# Fitting a nanobody to a LysM domain-containing protein

The chemical problem at this site was to cover nonpolar side chains spread over helices and strands while also satisfying the polar groups of an adjoining turn. The target was a LysM domain-containing protein from a Verrucomicrobiota bacterium, and the binder was a nanobody. Nothing here was measured: every structure and every effect on binding was predicted.

Target sequence: MLAKIARKLKTTPELIMRMNNMSGTMLRIGDHLLVSHPDFSMIVQRKANSVVLLNHGAFFKQYHVLEAKLPGKQPAKISAKVAETMAWKDGKRVGVGSKEYLSSTRWIRLAGASGYTLYSVPDSAHPNLDQPPPPTGLGLAASDLEELSSLVKNGLAVTITD

Starting nanobody: QVQLVESGGGLVQAGGSLRLSCAASGSTISTGATGWYRQAPGKQRELVATIKAFDITNYADSVKGRFTISRDNAKNTVYLQMNSLKPEDTAVYYCRHAESVGLDYDDYWGQGTQVTVSS

Modelled complex:
């Protein structure tokens, strides 16, 4: 139900849940939902260790890159897109409708830029066993990826620069 | 209150150049998105060029290579340098500025400035 509403309104279930302080996807007759219509795009700044979201071309938020495991020689500028957001629990992919989703670890895979996955970096000395070993890409804090995954959708434009 | 004031329009011969300015007050240009639109008589308003936060620019195919959008943050002003002007560039040029408000945005328009390119 919430996934259908989000798709119809061209937003994400996670964004609706965040705006309405929901702990799950359950809706009741007569509930009032706050809905926004952002138009996000992303800039990845390799030298600044930064991921920036723009909303309608205006600055929205900046996220810090904690580590980078990038392929060798890279073009100065790459035009890419969000290919998918992924959620991991107990070493397996999980879907937005599952009970495990809200506690899942999030990644964002980019298309058009080989080796540019935004993956979660553990916040302790112990590895995060919910996710597989991270691929090449850019490591961000788990909380930042949780927020990013709620804001972006497939096809979102990504510009990668130095 | 946000105000956008366009200037720099006028009459110019084909092949000539003009520089349009969009000065903003009540809003900060550097973190927002600003664009130039134009409307010729009897036609729909069309996008010409945009400059987004972090100086990301886009241009309409019809002006690519001839027009350059830029920003002076100290003067809170966006410019459109128009070179190699053609009669078909004749239009009223409007400045549009958008700024983020939470997860939404506010959007403002200037009054327009006339550009006329004679053959």
């Amino acid at each position: 139900m919430l996934a259908k509403i989000a798709r119809k309104l061209k937003t994400t279930p996670e964004l609706i849940m965040r705006m309405n302080n929901m702990s799950g996807t359950m809706l009741r007759i007569g509930d009032h939902l706050l809905v926004s219509h952002p138009d996000f795009s992303m800039i990845v700044q390799r030298k600044a260790n930064s991921v920036v979201l723009l909303n309608h071309g205006a600055f929205f938020k900046q996220y810090h890159v904690l580590e980078a495991k990038l392929p060798g020689k890279q073009p100065a500028k790459i035009s890419a897109k969000v290919a998918e957001t992924m959620a991991w629990k107990d070493g397996k992919r999980v879907g937005v409708g599952s009970k495990e989703y809200l506690s899942s670890t999030r990644w964002i895979r980019l298309a058009g830029a080989s080796g540019y996955t935004l993956y979660s970096v553990p916040d302790s000395a112990h590895p995060n066993l919910d996710q597989p070993p991270p691929p090449t890409g850019l490591g961000l804090a788990a909380s930042d990826l949780e927020e990013l995954s709620s804001l972006v959708k497939n096809g979102l434009a990504v510009t990668i620069t130095d | 209150q946000v105000q956008l004031v366009e200037s720099g329009g006028g009459l110019v011969q084909a092949g000539g150049s003009l520089r349009l300015s969009c000065a903003a007050s009540g809003s900060t240009i550097s973190t927002g998105a600003t664009g130039w639109y134009r409307q010729a008589p009897g036609k729909q308003r069309e996008l010409v060029a945009t400059i987004k936060a972090f100086d990301i620019t886009n241009y309409a195919d019809s002006v690519k290579g001839r027009f350059t959008i830029s920003r002076d943050n100290a003067k809170n002003t966006v410019y459109l340098q128009m070179n190699s002007l053609k009669p078909e560039d004749t239009a009223v040029y409007y400045c549009r500025h958008a700024e983020s408000v939470g997860l939404d945005y506010d959007d403002y328009w200037g009054q327009g400035t006339q550009v006329t390119v004679s053959s």

Numbering is sequential along each chain and follows no antibody scheme. Residues belong to the binder unless marked as the target's. Each trial was built on, and compared with, the best design up to that point, called the working design.

## The CDR3 loop

Trial 1 combined G102->Q with Y105->R, and the binder ended up with worse predicted binding. G102 had grazed target N55 and F60, while Y105 had rested against target H56. The variant could not be placed reliably, so lost glycine flexibility and a lost ring contact both remained possible causes. Neither substitution was kept.

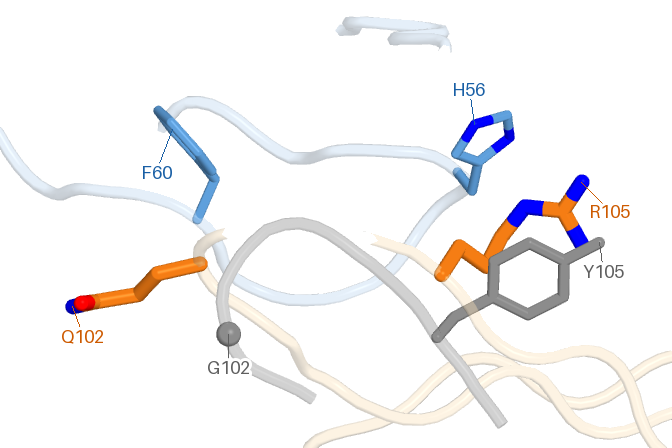
G102->Q and Y105->R near target H56 and F60, with old side chains gray, new ones orange and target residues blue. In every panel, a dashed line is a polar contact in that particular model; only those that persist from model to model count as bonds in the text.

With L103->V in trial 2, binding was expected to decrease. L103 had lain against target L15, M19 and F60, with its backbone hydrogen-bonded to target N55. No dependable pose emerged for valine, but its shorter side chain plausibly fell short of that nonpolar patch. Leucine stayed.

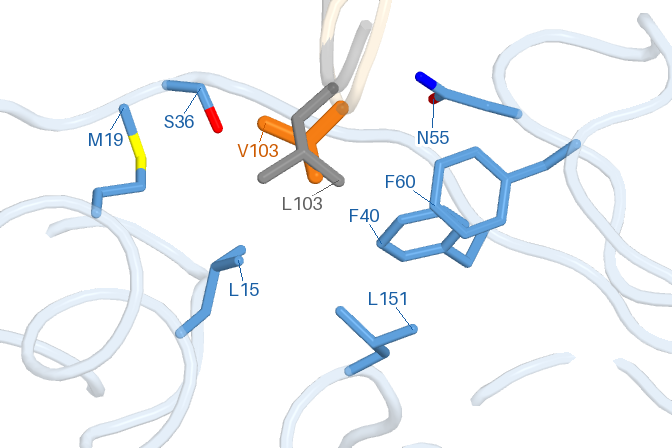
L103->V with target L15, M19, N55 and F60.

For S100->V, trial 3 computed weaker binding. S100 had sat at the fringe of target N55, A58, F59 and F60. Valine traded a hydroxyl for branched, nonpolar bulk, perhaps a poor match for the turn, though its pose was too uncertain to tell. It was dropped.

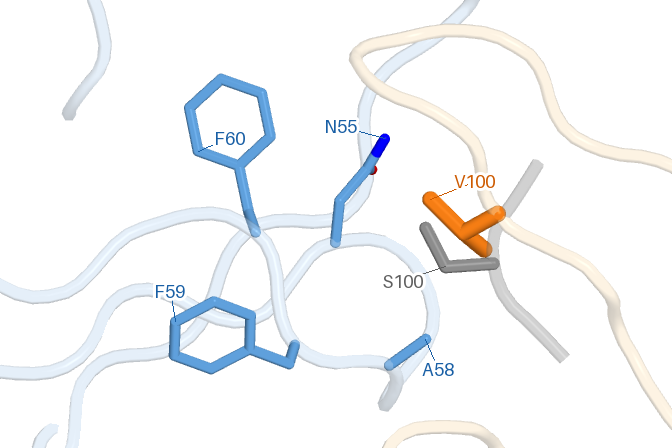
S100->V beside target N55, A58, F59 and F60.

In trial 4, the L103->F variant was predicted to be the stronger binder, and it became the working design. Phenylalanine kept leucine's contacts with target M19 and F60, gave up target L15, and reached target M22, F40 and L151. Its backbone hydrogen-bonded to target S36 as well as target N55, and elsewhere I56 picked up target T159. The broad ring probably filled this patch more completely, as flexible methionines and other aromatic rings make good partners for phenylalanine.

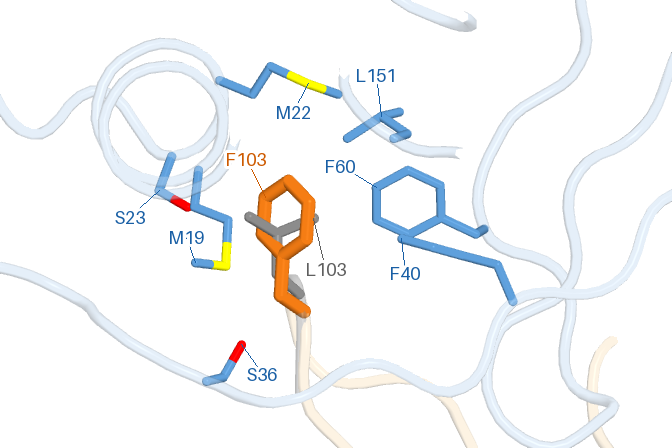
L103->F among target M19, M22, F40, F60 and L151.

Trial 5, F103->H, rendered the binder far less potent in the prediction and was discarded. The phenyl ring had been surrounded by nonpolar side chains, whereas the histidine variant had no trustworthy placement. Histidine is aromatic but smaller and more polar, so a ring alone was apparently not enough.

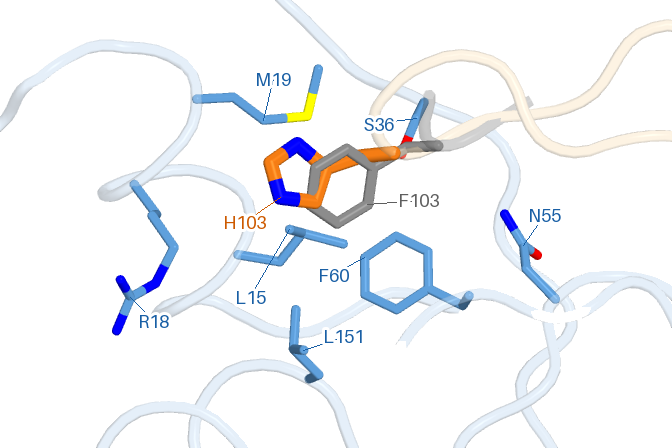
F103->H with target L15, R18, M19, F60 and L151.

## CDR2 and the target's strands

Given F54->W and F103->K in trial 6, the model expected greatly diminished binding, and both were set aside. F54 had covered target I43, Q45, V52 and F59, while F103 had occupied the patch around target M19. The variant's position was unresolved. Putting a charge into that patch was a likely cost, but tryptophan's share could not be separated out.

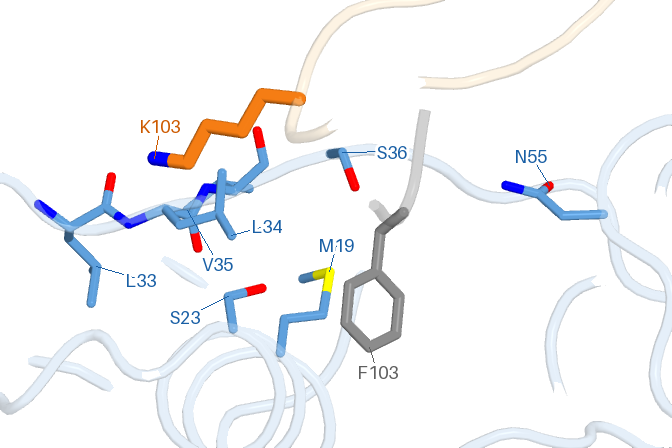
F103->K, with the variant overlaid on the earlier design's pose, near target M19, L34, S36 and N55.

As for F54->Y in trial 7, predicted binding ended up about as good as before. Tyrosine retained target I43, Q45, V52 and F59 and added target L54. Meanwhile F103 exchanged target M22 for target L15, and I56 left target T159. The added hydroxyl seemed to be tolerated without benefit, and F54 stayed.

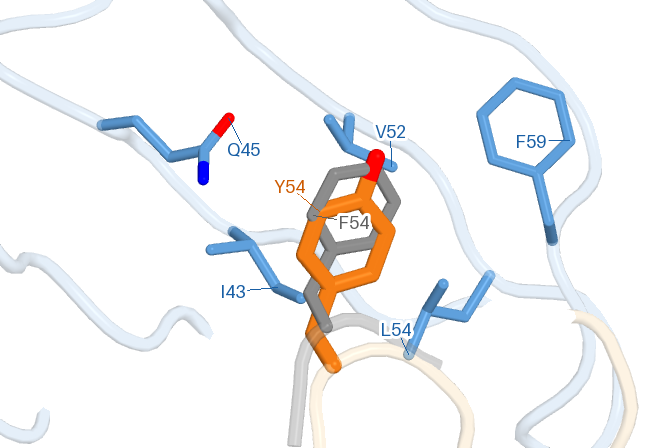
F54->Y against target I43, Q45, V52, L54 and F59.

With F54->L in trial 8, binding was expected to stay level. Leucine held only target I43 and V52. D104 gained a hydrogen bond to target S36, F103 traded target M22 and F40 for target L15, and I56 lost target T159. A smaller hydrophobic side chain apparently sufficed on these strands, but the working design was unchanged.

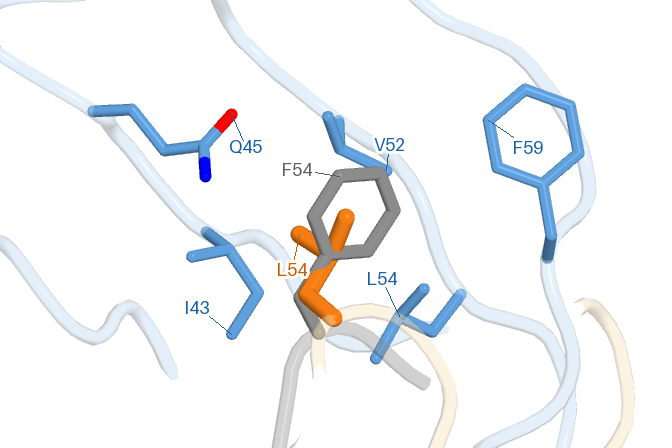
F54->L against target I43, Q45, V52, L54 and F59.

## Around the target's turn

Trial 9 paired G32->N with K52->H, and computed binding was essentially unaltered. Asparagine skimmed target G57 and A58 as glycine had, and histidine took over lysine's contact with target G57. F103 slipped off target M22. The similar local contacts fitted the level result, and neither substitution was adopted.

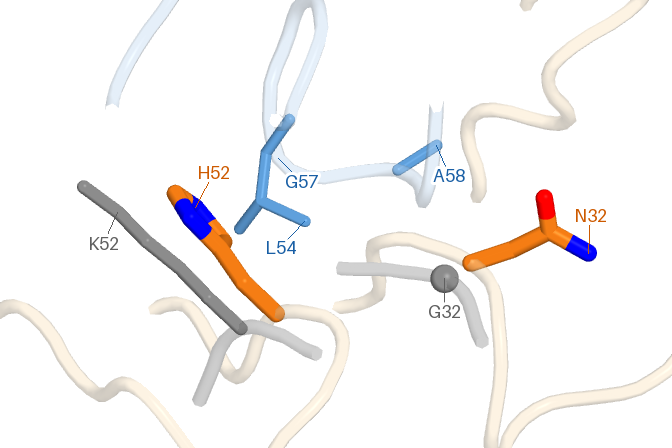
G32->N and K52->H near target L54, G57 and A58.

In trial 10, the variant carrying A33->S and A98->I was modelled as the stronger binder and became the working design. Serine sat against target G57 just as alanine had. A98 had only brushed target A58, whereas the longer isoleucine leaned on target H56. F54 also gained target L54 and S100 settled against target A58, while F103 lost target M22. Better filling around the turn was a reasonable explanation, although neither substitution was tested alone.

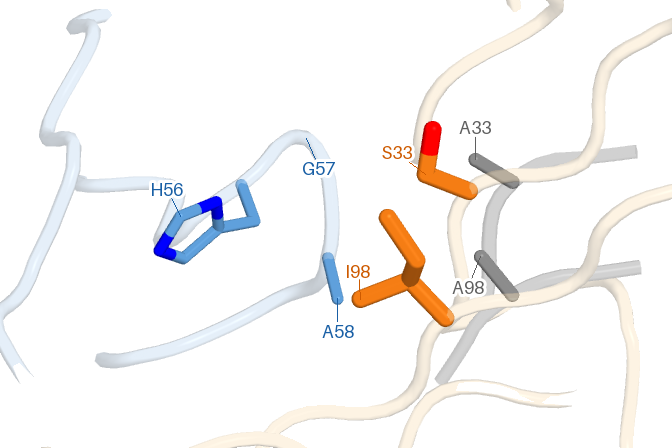
A33->S and A98->I beside target H56, G57 and A58.

Trial 11 made G32->N by itself, which rendered the binder more potent in the model and was carried forward. Position 32 still made only glancing contact with target G57 and A58, so direct contacts did not explain the gain. Elsewhere, S100 and the G102 backbone formed hydrogen bonds to target N55. T31 lost its backbone hydrogen bond with target F59, A53 left that same residue, and F54 left target Q45.

Replacing a flexible glycine may have shifted how the loops sat. The same substitution had brought no gain in trial 9, so its effect probably depended on keeping K52 or on having S33 and I98.

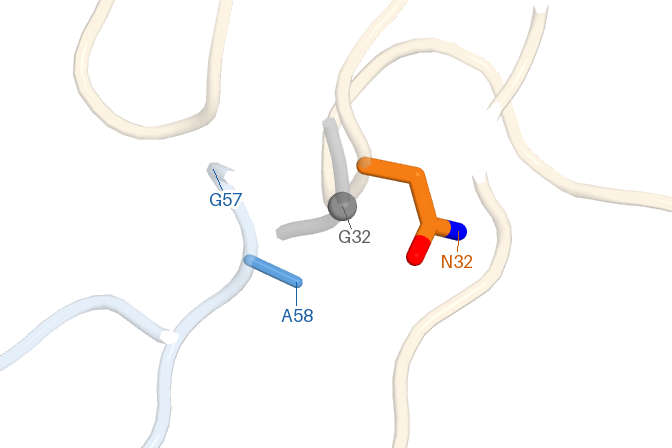
G32->N next to target G57 and A58.

## The loops across the helical patch and strands

Given F103->Q in trial 12, the model expected sharply diminished binding. In the working design, F103 nestled among target L15, R18, M19, F40, F60 and L151, with a backbone hydrogen bond to target S36. Glutamine made no lasting contact, and the bonds from S100 and G102 to target N55 disappeared. A polar amide presumably gained too little from this greasy surface to shed its water. F103 was retained.

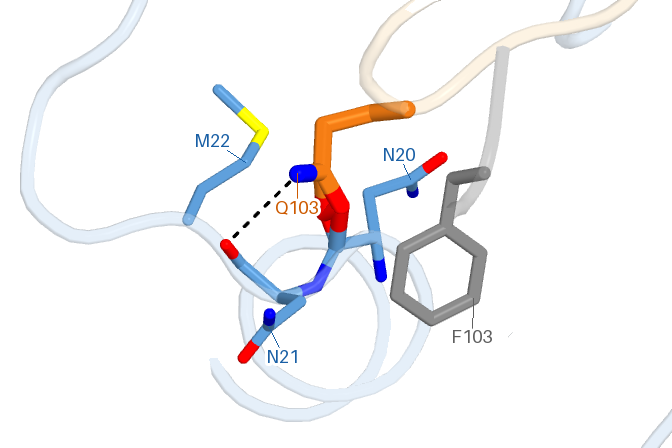
F103->Q, with the old binder overlaid on the new pose, near target N20, N21 and M22.

With F54->R in trial 13, the binder ended up worse in predicted binding. Arginine kept target I43, V52 and F59, lost target L54, and hydrogen-bonded to target Q45 and Q62. I56 lost target T159, and S100 and G102 lost their bonds to target N55. The new hydrogen bonds seemingly did not repay the cost of a charge on a mostly nonpolar surface, and arginine was rejected.

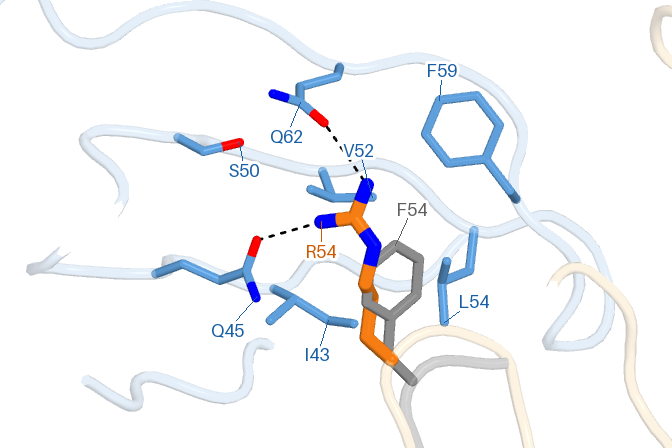
F54->R with target I43, Q45, V52, F59 and Q62.

After D106->E in trial 14, binding was expected to decrease, so aspartate stayed. Neither residue held a persistent contact with the target, leaving the result without a direct explanation. I98 did lose target H56, and S100 and G102 lost their bonds to target N55, but the latter changes also accompanied unrelated substitutions.

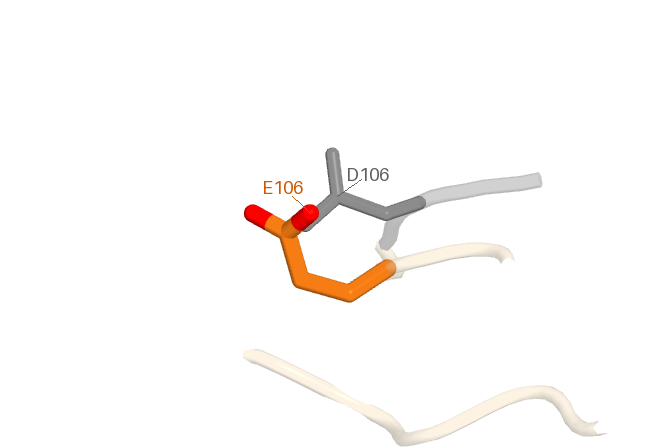
D106->E, with no target residue near enough to be drawn.

For I56->W, trial 15 computed much weaker binding. Tryptophan kept isoleucine's contacts with target I43 and T159 and added target K77, but neighbouring F54 lost target I43 and L54. The bulky indole may have crowded F54 away from part of its site. Isoleucine stayed.

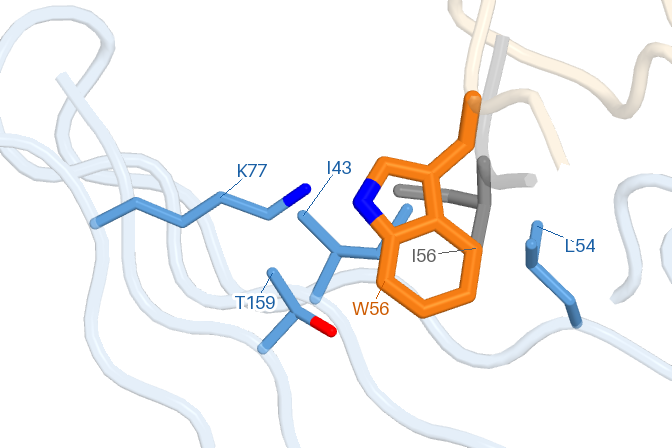
I56->W among target I43, L54, K77 and T159.

In trial 16, the F103->A variant was predicted to be by far the weaker binder and was not kept. Alanine preserved the backbone hydrogen bond to target S36, but of the ring's packing partners only target M19 remained. This suggested that the position's value lay mainly in its nonpolar bulk.

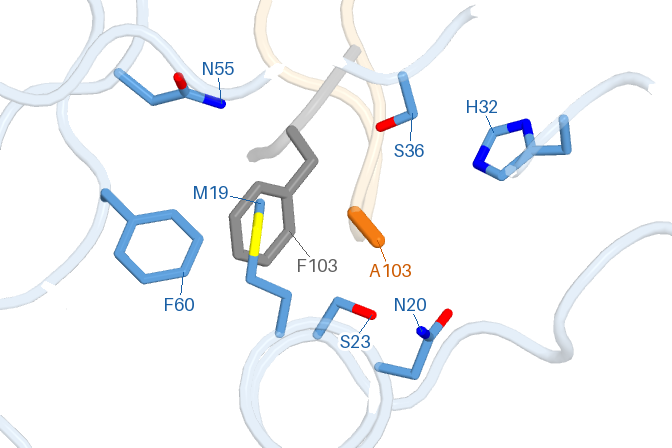
F103->A with target M19, S36, N55 and F60.

Trial 17 combined T31->G with S100->A, leaving predicted potency about the same. Position 31 stayed loosely alongside target G57, A58 and F59. Alanine gave up serine's hydrogen bond to the backbone of target N55 and only skirted the turn. A53 gained target L54, and F103 swapped target L15 for target M22. The serine bond was thus perhaps minor, or its loss was offset. Neither substitution was carried forward.

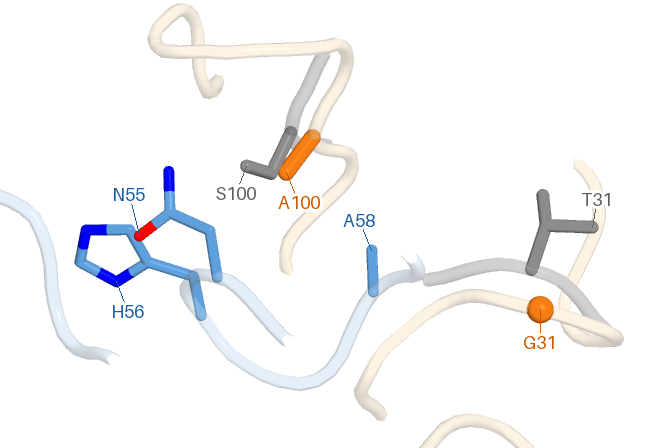
T31->G and S100->A near target N55, H56 and A58.

## The whole interface

The best design overall came from trial 11 and carried G32->N, A33->S, A98->I and L103->F. It was predicted to bind far better than the starting nanobody, with moderate confidence in the modelled interface.

Final nanobody: QVQLVESGGGLVQAGGSLRLSCAASGSTISTNSTGWYRQAPGKQRELVATIKAFDITNYADSVKGRFTISRDNAKNTVYLQMNSLKPEDTAVYYCRHIESVGFDYDDYWGQGTQVTVSS

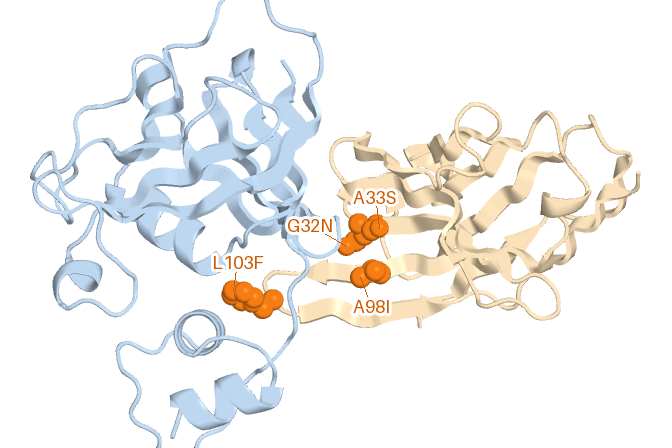
The final complex, with the target pale blue, the binder pale orange and side chains that differ from the start as orange spheres.

Above all, the predictions favored a large nonpolar side chain at binder position 103, facing the patch around target M19, F40, F60 and L151. Phenylalanine beat leucine, which beat valine. On the strands around target I43 and V52, they favored an uncharged, hydrophobic residue at position 54, where phenylalanine, tyrosine and leucine were comparable, with isoleucine beside it at 56.

At the turn, the favored arrangement had the A53 backbone bonded to target G57, and I98 and Y105 against target H56. S33 and I98 were supported as a pair, and N32 in their company. The predictions argued against small or polar residues at 103, arginine at 54, tryptophan at 56, valine at 100, glutamate at 106, and Q102 combined with R105.